The target is a nucleoside 2-deoxyribosyltransferase-like protein from Flavobacteriaceae.

Target sequence: MIYTSTNKLPKKEKGKEYFFLAGSIDYHLQSNWRQEIINKTGSSVHFFDPTRIDHNELSNFKMKEHIKWELDALHISDKIILNFLPNAKSPISLVELGMYVSTSKLIVICPNEFYQSRYIKVLCNKHKTSIFNTINQAVQYLSENYETYN

Starting binder sequence: MSPPPRMLRTPEGEAEFFYLLGQLVEALREPDPEKRRQKIEEIASQYDDELREAALEVLRFFQ

This is the structural model for those sequences.
Amino acid sequence: MIYTSTNKLPKKEKGKEYFFLAGSIDYHLQSNWRQEIINKTGSSVHFFDPTRIDHNELSNFKMKEHIKWELDALHISDKIILNFLPNAKSPISLVELGMYVSTSKLIVICPNEFYQSRYIKVLCNKHKTSIFNTINQAVQYLSENYETYN
Amino acid sequence: MSPPPRMLRTPEGEAEFFYLLGQLVEALREPDPEKRRQKIEEIASQYDDELREAALEVLRFFQ
């Protein structure tokens, strides 16, 4: 199941994994990287998707509710997937890397085309954070690991 | 006013700044003031003075 900030956060089910989909939105019509990860992942995985179309129109109260939902979803997630887009500087994603780099849950997807990919790879290596060049590599790694627990 | 830090004038400096800022924002979540101060100092001491001062100035608005 896919949970957004308009959904109540679940009580976690045994035998299910919960992945938080962090990272920038690709506004190009040709692909949605979150949907690609969801489509390539087995039915035993649930997702937290923090994106909202109306994000810039939220009242202060609704924004506070959204932030609380994000923090609670990050807390209960088993993995945090942080995806970097090849054609953007992604300052928010770099802040997110700094926030999550010390957690054991972080999985980074950073294509070679990202302008700072070499820097990101050095940071991940230093912190022993798993990093992959492609979505396919990351999904394959995750499926092997959560299937081992079954 | 003061010129922008030299680190923000290059793509590499900008990336390092945002990564540092993220680490400091996460450190602010520590509820114990002394442990919070120690975490901030440990993180910030790894960066040169100009980048450190720029990031700490921004961090003040989160406190």
């Amino acid at each position: 199941m896919i949970y957004t900030s308009t959904n109540k956060l679940p009580k976690k089910e045994k035998g299910k994994e919960y992945f938080f989909l962090a990272g920038s939105i690709d506004y190009h019509l040709q692909s949605n990287w979150r949907q690609e990860i969801i489509n390539k992942t087995g039915s035993s995985v649930h997702f937290f998707d923090p994106t909202r179309i109306d994000h810039n129109e939220l009242s202060n109260f609704k924004m506070k509710e959204h932030i609380k939902w994000e923090l609670d979803a990050l807390h209960i997630s088993d993995k945090i997937i942080l995806n970097f887009l090849p054609n953007a500087k992604s300052p928010i994603s770099l802040v997110e890397l700094g926030m999550y780099v010390s957690t054991s849950k972080l999985i980074v997807i950073c294509p070679n085309e990202f302008y700072q990919s070499r820097y990101i790879k050095v940071l991940c290596n230093k912190h022993k954070t798993s990093i992959f060049n492609t979505i396919n590599q990351a999904v394959q790694y995750l499926s092997e690991n959560y299937e081992t627990y079954n | 006013m003061s010129p922008p830090p030299r680190m923000l004038r290059t793509p590499e400096g900008e990336a390092e700044f945002f990564y540092l800022l993220g680490q400091l924002v996460e450190a602010l979540r520590e509820p114990d003031p002394e442990k919070r101060r120690q975490k901030i100092e440990e993180i910030a001491s790894q960066y040169d003075d100009e980048l450190r001062e720029a990031a700490l100035e921004v961090l003040r608005f989160f406190q």

The effects described here are what a structure prediction model expects, not measurements, and real binding may differ.

The first candidate carries two mutations in the binder's helix 1, E26Q and R29K. Their predicted consequence for complex formation with the target is no real difference. In the parent sequence, binder E26 rests against the target's M99, and Q26 does the same. R29 only grazes the target's L71 and M99, while K29 grazes M99 and Y100. The likely reason is that neither contact relies on what changes: the charge at 26 has no partner, and position 29 stays positive. The parent sequence stands.

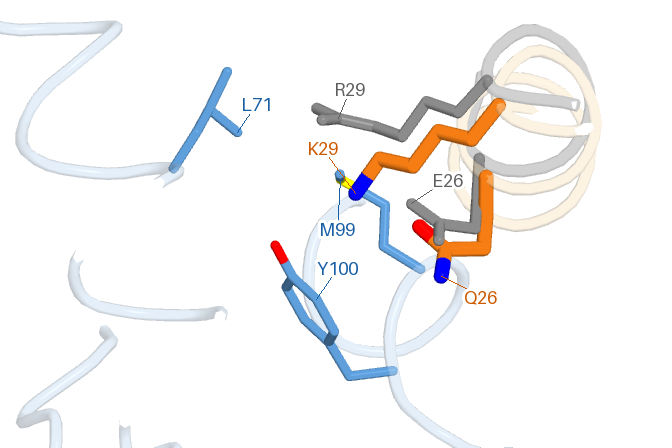
Close-up of E26Q and R29K near the target's L71, M99 and Y100, with the old side chains in gray, the new ones in orange and the target's residues in blue. The close-ups each come from a single predicted structure, whose polar contacts are dashed; the text follows the consensus of the predictions, so the two can differ.

The next candidate is altered by E12D, near the start of helix 1. Its modelled grip on the target is kept about as it was. E12 makes only slight contact with the target's Q116, whereas D12 forms a salt bridge with the target's R118. Nearby, binder E14 gives up its salt bridge with the target's K89 and hydrogen-bonds to Y115 and Q116 instead. One plausible reading is that the new polar contacts merely offset the lost one. E12 stays.

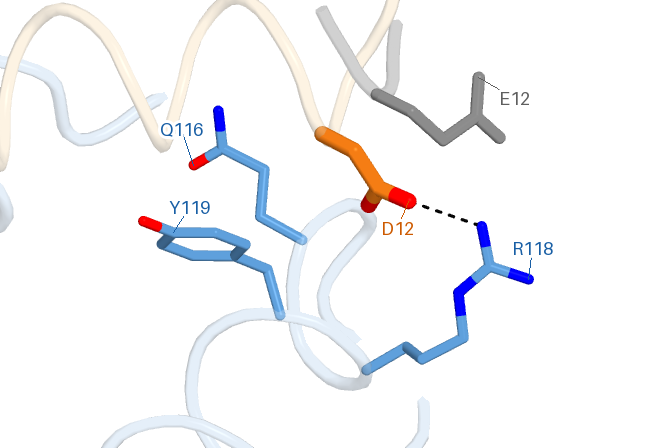
Close-up of E12D beside the target's Q116, R118 and Y119.

Y19→R is tried alone, in the middle of helix 1. Binding with this mutation is predicted to worsen badly. In the parent sequence, Y19 lies against the target's L97, G98, V101 and L123 and hydrogen-bonds to H127. With R19, the model no longer finds a placement it trusts, so there are no new contacts to read. A charged side chain is probably a poor match for a pocket lined largely with nonpolar residues. Y19 is retained.

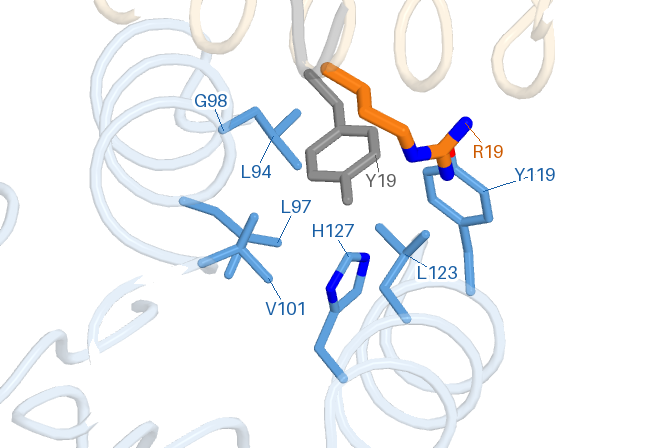
Close-up of Y19R, laid onto the parent's pose, with the target's L94, L97, G98, V101, Y119, L123 and H127.

Another candidate combines F18M, Y19R, E26K and R29K, all in helix 1. Following these mutations, predicted binding to the target is greatly reduced. F18 normally sits on the target's P91 and V95, and Y19 and E26 hold the contacts already described, but the model offers no dependable arrangement for the mutated binder. Y19R is costly on its own, and that may be enough to explain the result. The effects of the other three changes cannot be separated, and none is carried forward.

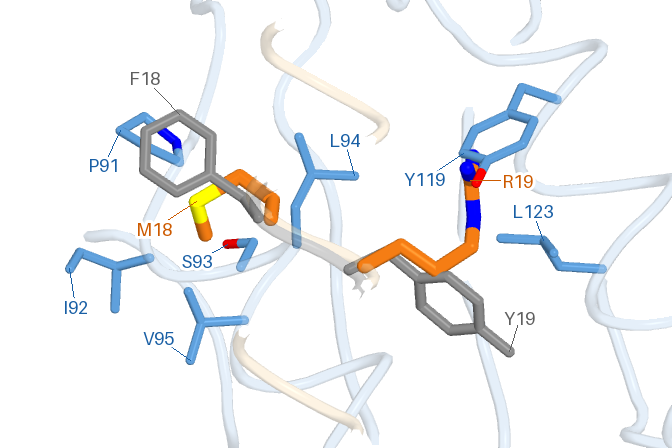
Close-up of F18M and Y19R, laid onto the parent's pose, with the target's P91, I92, S93, L94, V95, Y119 and L123.

V25→I enlarges a nonpolar side chain in helix 1 by one carbon. The interaction made by the I25 variant is predicted to gain strength over the parent sequence. V25 has no lasting contact with the target, while I25 reaches the target's M99 and rests on it. The extra bulk probably adds nonpolar contact at the edge of the interface. I25 is carried forward, and this candidate becomes the parent sequence.

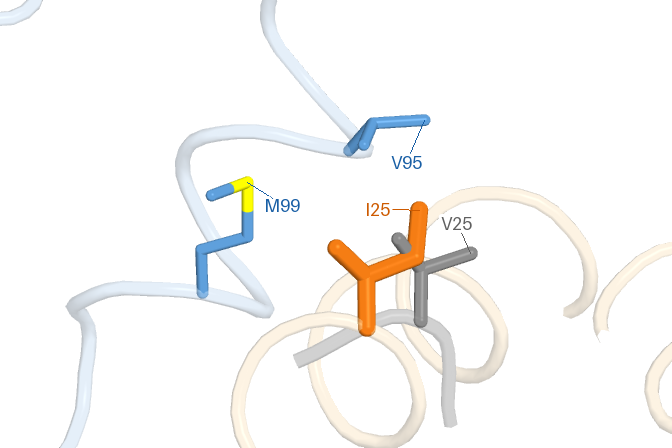
Close-up of V25I beside the target's V95 and M99.

The next candidate pairs E26A in helix 1 with V58A in helix 3. Set against the new parent sequence, it is predicted to be better. A26 still touches the target's M99, and binder R29 now lies along the target's Y100 and hydrogen-bonds to it. Position 58 has no steady target contact before or after. Removing an unpaired negative charge beside M99 may help, but the two mutations are not tested apart, so the credit remains shared. Both are carried forward.

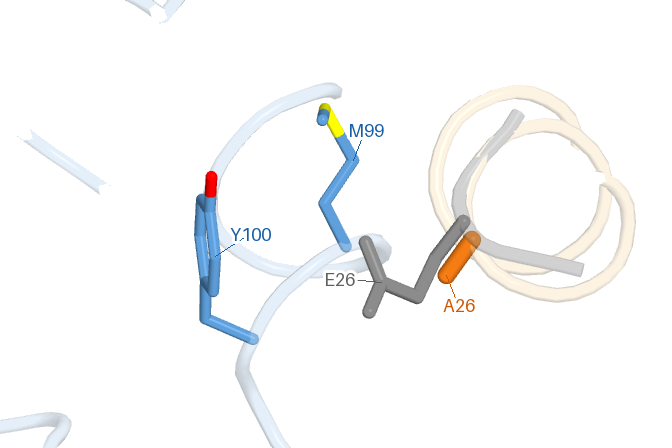
Close-up of E26A beside the target's M99 and Y100.

Four helix 1 mutations come together next: E16Q, F18W, Y19R and I25A. Their predicted consequence for complex formation is a large loss. In the parent sequence, F18 contacts the target's P91, L94 and V95, Y19 fills its pocket, I25 covers M99, and E16 lightly meets Y119. None of these contacts can be traced in the candidate, because its modelled placement is unreliable. The arginine at 19 again offers a sufficient explanation, which leaves tryptophan at 18 and alanine at 25 unjudged. The parent sequence is unchanged.

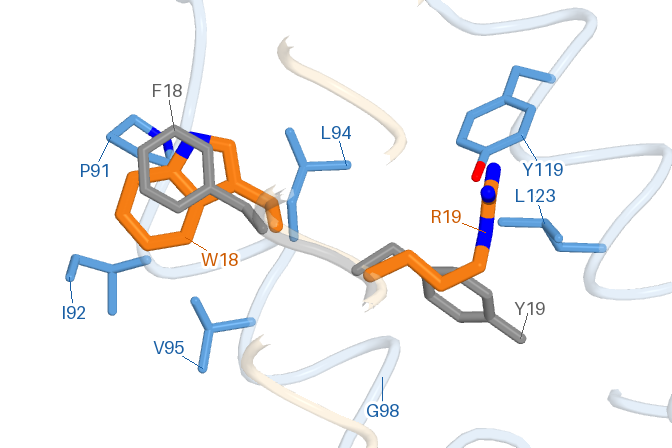
Close-up of F18W and Y19R, laid onto the parent's pose, with the target's P91, I92, L94, V95, G98, Y119 and L123.

The following candidate is altered by M7A in a loop, plus A15L, E16Q and F18H in helix 1. Its grip on the target is predicted to stay about the same. L15 keeps the contacts of A15 with the target's Q116 and Y119 and adds L94. H18 covers the same P91, L94 and V95 as F18. The salt bridge between binder E14 and the target's K89 disappears, while the backbone of P11 gains a hydrogen bond to Q116. Histidine is also a flat ring, which may be why it can occupy the site of F18, though a gain at 15 could be hiding a cost at 18. None of the four is kept.

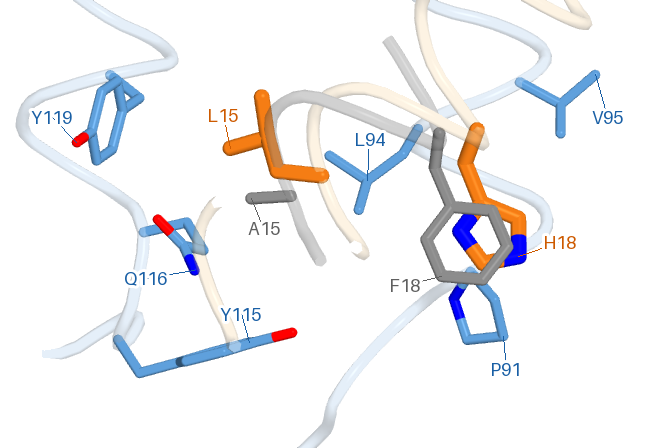
Close-up of A15L and F18H with the target's P91, L94, V95, Y115, Q116 and Y119.

G22→S adds a small polar side chain on the helix 1 face that meets the target. Binding with S22 is predicted to worsen severely. G22 lies close to the target's V95, G98 and M99 with only light contact, and the model cannot position the serine variant with any confidence. The simplest inference is one of size: the helix sits so near the target here that even a small side chain may not fit. Glycine stays.

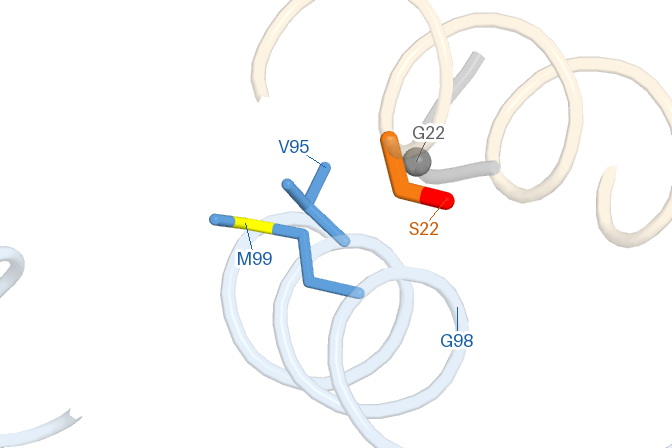
Close-up of G22S beside the target's V95, G98 and M99.

E12D returns, now in the improved parent sequence. Following this mutation, predicted binding is essentially unaltered. E12 makes slight contact with the target's Q116, and D12 hydrogen-bonds to it, while binder R29 loses its contact with the target's Y100. The shorter acid keeps the same charge, which fits a neutral result in both backgrounds. E12 is retained.

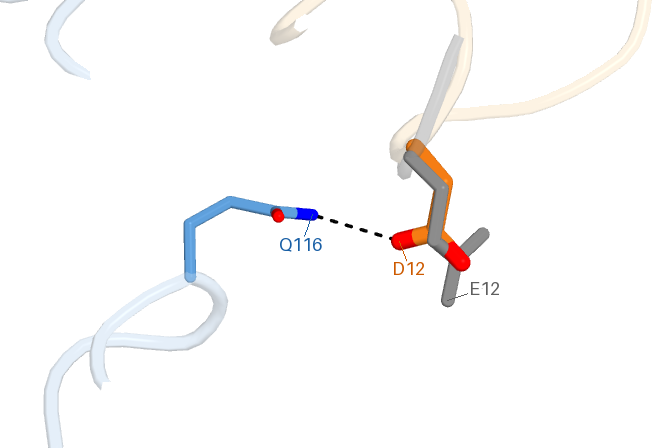
Close-up of E12D beside the target's Q116.

F18E and Q23Y are tested together in helix 1. The interaction made by this variant is predicted to lose a great deal of strength against the parent sequence. F18 sits on the target's P91, L94 and V95, and Q23 lies against G98, but no trustworthy placement emerges for E18 and Y23. A negative charge in a nonpolar patch is a likely problem, and tyrosine's added bulk beside G98 may be another. The pair does not show which matters more, and neither change is adopted.

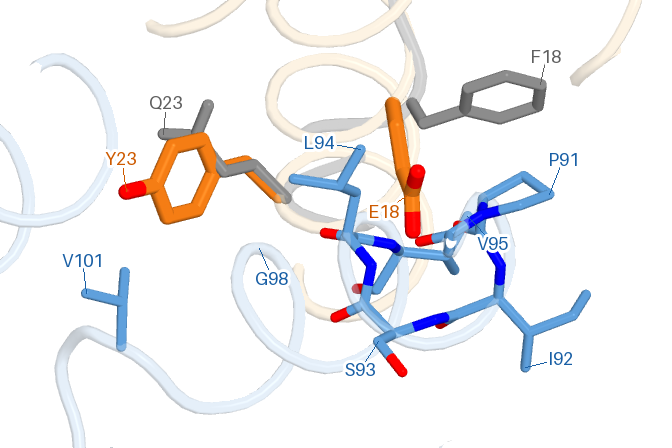
Close-up of F18E and Q23Y, laid onto the parent's pose, with the target's S90, P91, I92, S93, L94, V95, G98 and V101.

P11E and Y19F form the next pair, both in helix 1. Measured against the parent sequence, the candidate is predicted to be equivalent. F19 keeps the contacts with the target's L97, G98, V101 and L123 but loses the hydrogen bond to H127. E11 still touches Y115, and its backbone hydrogen-bonds to Q116. The ring at 19 seems to matter more than its hydroxyl, although the change at 11 could be compensating. P11 and Y19 both stay.

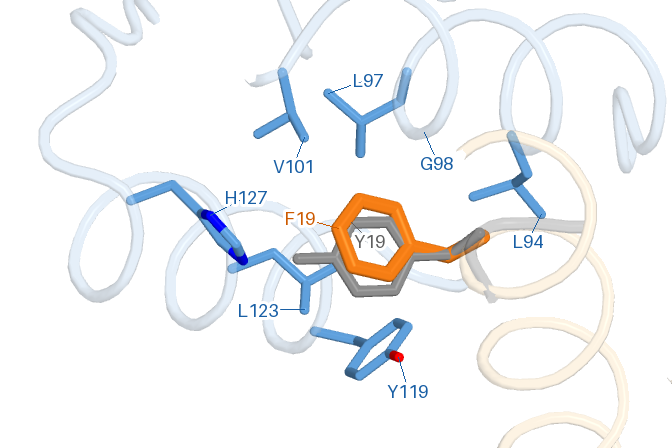
Close-up of Y19F with the target's L94, L97, G98, V101, Y119, L123 and H127.

A26→G removes the last side-chain carbon at this helix 1 position. The predicted consequence for complex formation is no clear difference. A26 rests on the target's M99, and G26 only brushes it. The methyl group is small, so its contribution to the contact is probably small too. A26 is kept.

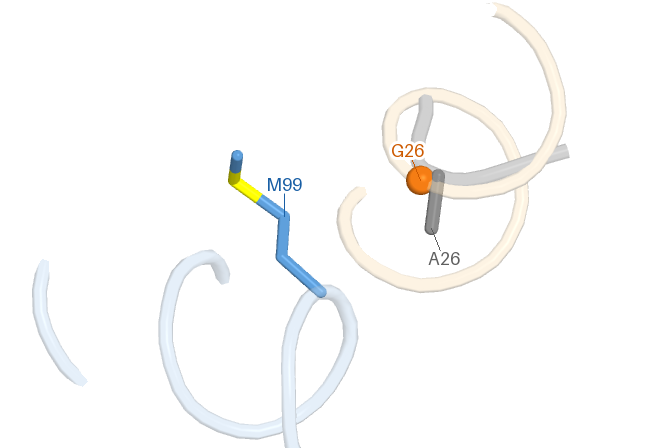
Close-up of A26G beside the target's M99.

The next candidate is altered by R9Q in a loop, P11K and A15M in helix 1, and L51I in helix 3. Its grip on the target is predicted to tighten. The side chain of K11 hydrogen-bonds to the backbone of the target's Y115 and lies against that residue, while K11's backbone hydrogen-bonds to Q116. M15 keeps the contacts with Q116 and Y119 and adds L94. Binder E14 gains a hydrogen bond to Y115, and Y19 no longer touches L97. Positions 9 and 51 have no steady target contact. Longer side chains at 11 and 15 plausibly reach more of the target, but the four mutations are not separated. All four are carried forward into a new parent sequence.

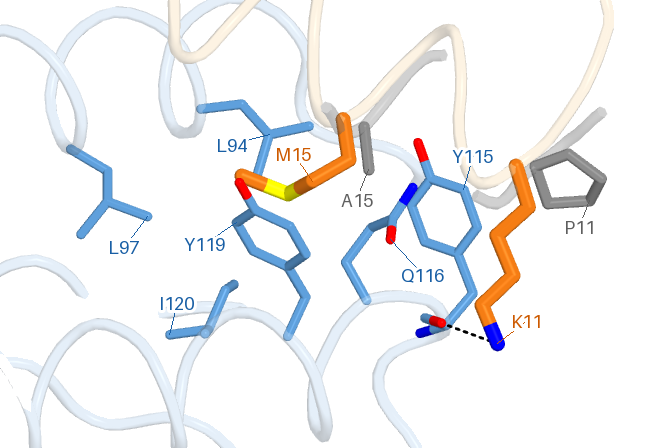
Close-up of P11K and A15M with the target's L94, L97, Y115, Q116, Y119 and I120.

M15D, Y19F, I25L and R29G are then combined in helix 1. Binding with this set is predicted to worsen sharply. D15 hydrogen-bonds to the target's Y115 and Q116 and still touches L94, but it no longer contacts Y119. F19 and L25 stay in place, G29 drops the slight contact of R29 with H75 and Y100, and K11 loses its hydrogen bonds to Y115 and Q116. Placing a charge where a nonpolar side chain met L94 may outweigh the new polar contacts, though the set does not isolate it. The parent sequence stands.

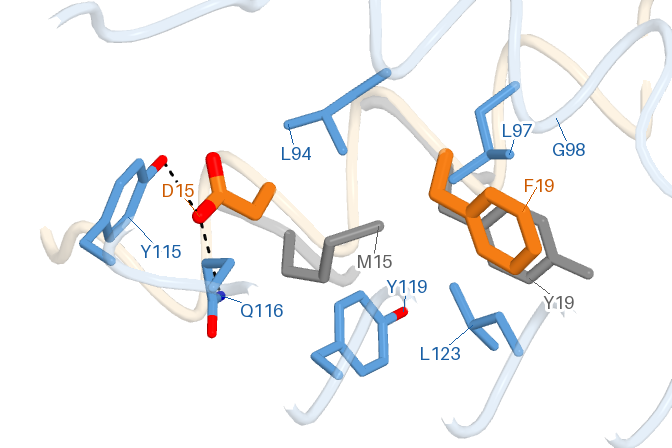
Close-up of M15D and Y19F with the target's L94, L97, G98, Y115, Q116, Y119 and L123.

Y19F and R29S make up a smaller helix 1 combination. Following these mutations, predicted binding to the target is reduced. F19 contacts the target's L97, G98, V101, L123 and H127, more residues than Y19 does in the parent sequence. S29, however, has no steady target contact, and K11 loses all its contacts with Y115 and Q116. Losing the long, positive side chain at 29 may contribute, but the contacts do not settle which mutation is responsible. Y19 and R29 remain.

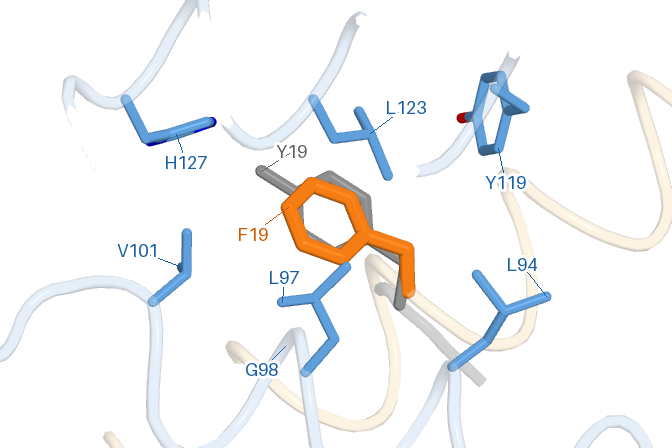
Close-up of Y19F with the target's L94, L97, G98, V101, Y119, L123 and H127.

L59→G lies in helix 3, away from the target. The interaction made by the G59 variant is predicted to be far weaker than that of the parent sequence. Neither L59 nor G59 has a steady target contact, and binder Y19 even regains its contact with the target's L97, so the interface does not explain the loss. Glycine makes helices more flexible and removes a large nonpolar side chain, so the binder's own fold may suffer. L59 is kept.

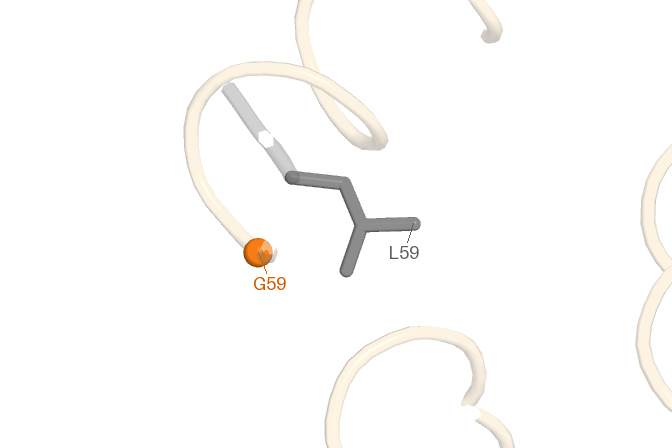
Close-up of L59G in helix 3, where no target residue is close enough to be drawn.

M15L, Y19F, A26P and R29F are combined in helix 1. Compared with the parent sequence, this candidate is predicted to be much worse. The binder shifts on the target. L15 keeps its contacts with L94, Q116 and Y119, P26 touches L71 and M99, and F29 moves onto I67 and L71, while K11 loses Y115 and Q116. Proline disrupts regular helix hydrogen bonding, so A26P is a reasonable suspect, though it is not tested alone. None of the four is adopted.

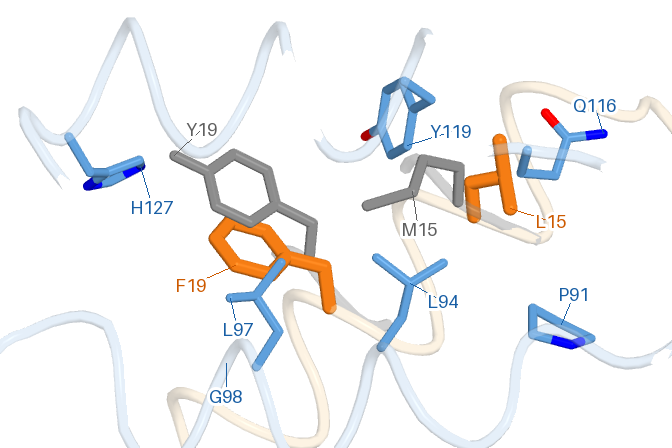
Close-up of M15L and Y19F with the target's P91, L94, L97, G98, Q116, Y119 and H127.

The best design overall is therefore the one that carries V25I, E26A, V58A, R9Q, P11K, A15M and L51I. It is predicted to bind far better than the starting sequence.

Final binder sequence: MSPPPRMLQTKEGEMEFFYLLGQLIAALREPDPEKRRQKIEEIASQYDDEIREAALEALRFFQ

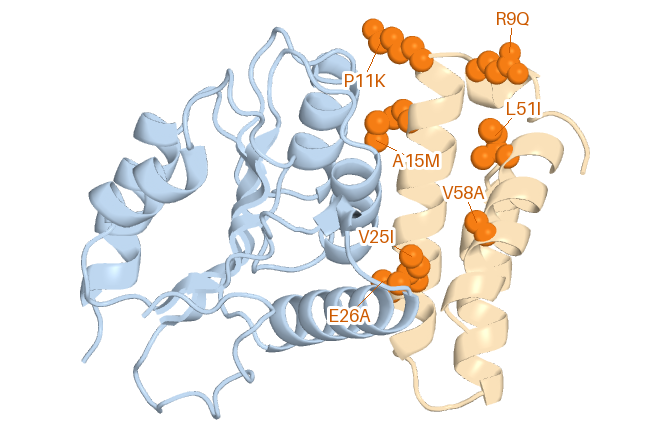
The whole final complex, with the target in pale blue, the binder in pale orange and the side chains that differ from the start shown as orange spheres.

This target presents a largely nonpolar groove with a polar rim, and the predictions favor meeting it with one helix. At its center, position 19 wants an aromatic ring. Arginine fails there even alone, while phenylalanine is tolerated in one pair and appears in several losing sets, so tyrosine is the safer choice. Position 18 suits a flat ring against P91, L94 and V95. Phenylalanine serves well and histidine is tolerated in combination, while glutamate is suspect but was tested only alongside Q23Y.

Position 22 should remain glycine, since even serine is predicted to be very costly. Toward M99, isoleucine at 25 is the one gain seen in isolation. Position 26 accepts something small and uncharged, with alanine and glycine about equal, and proline there is best avoided. At position 15, a nonpolar side chain that reaches L94 and Y119 looks suitable, and aspartate looks risky.

At the rim, lysine at 11 can reach Y115, and E14 can pair with K89, though the benefit of each remains unisolated. Position 12 tolerates either acid. A long, positive side chain at 29 is a cautious choice, because its replacements by glycine, serine and phenylalanine appear only in losing combinations. Away from the interface, L59 deserves protection: a residue that never touches the target can still matter to the predicted complex.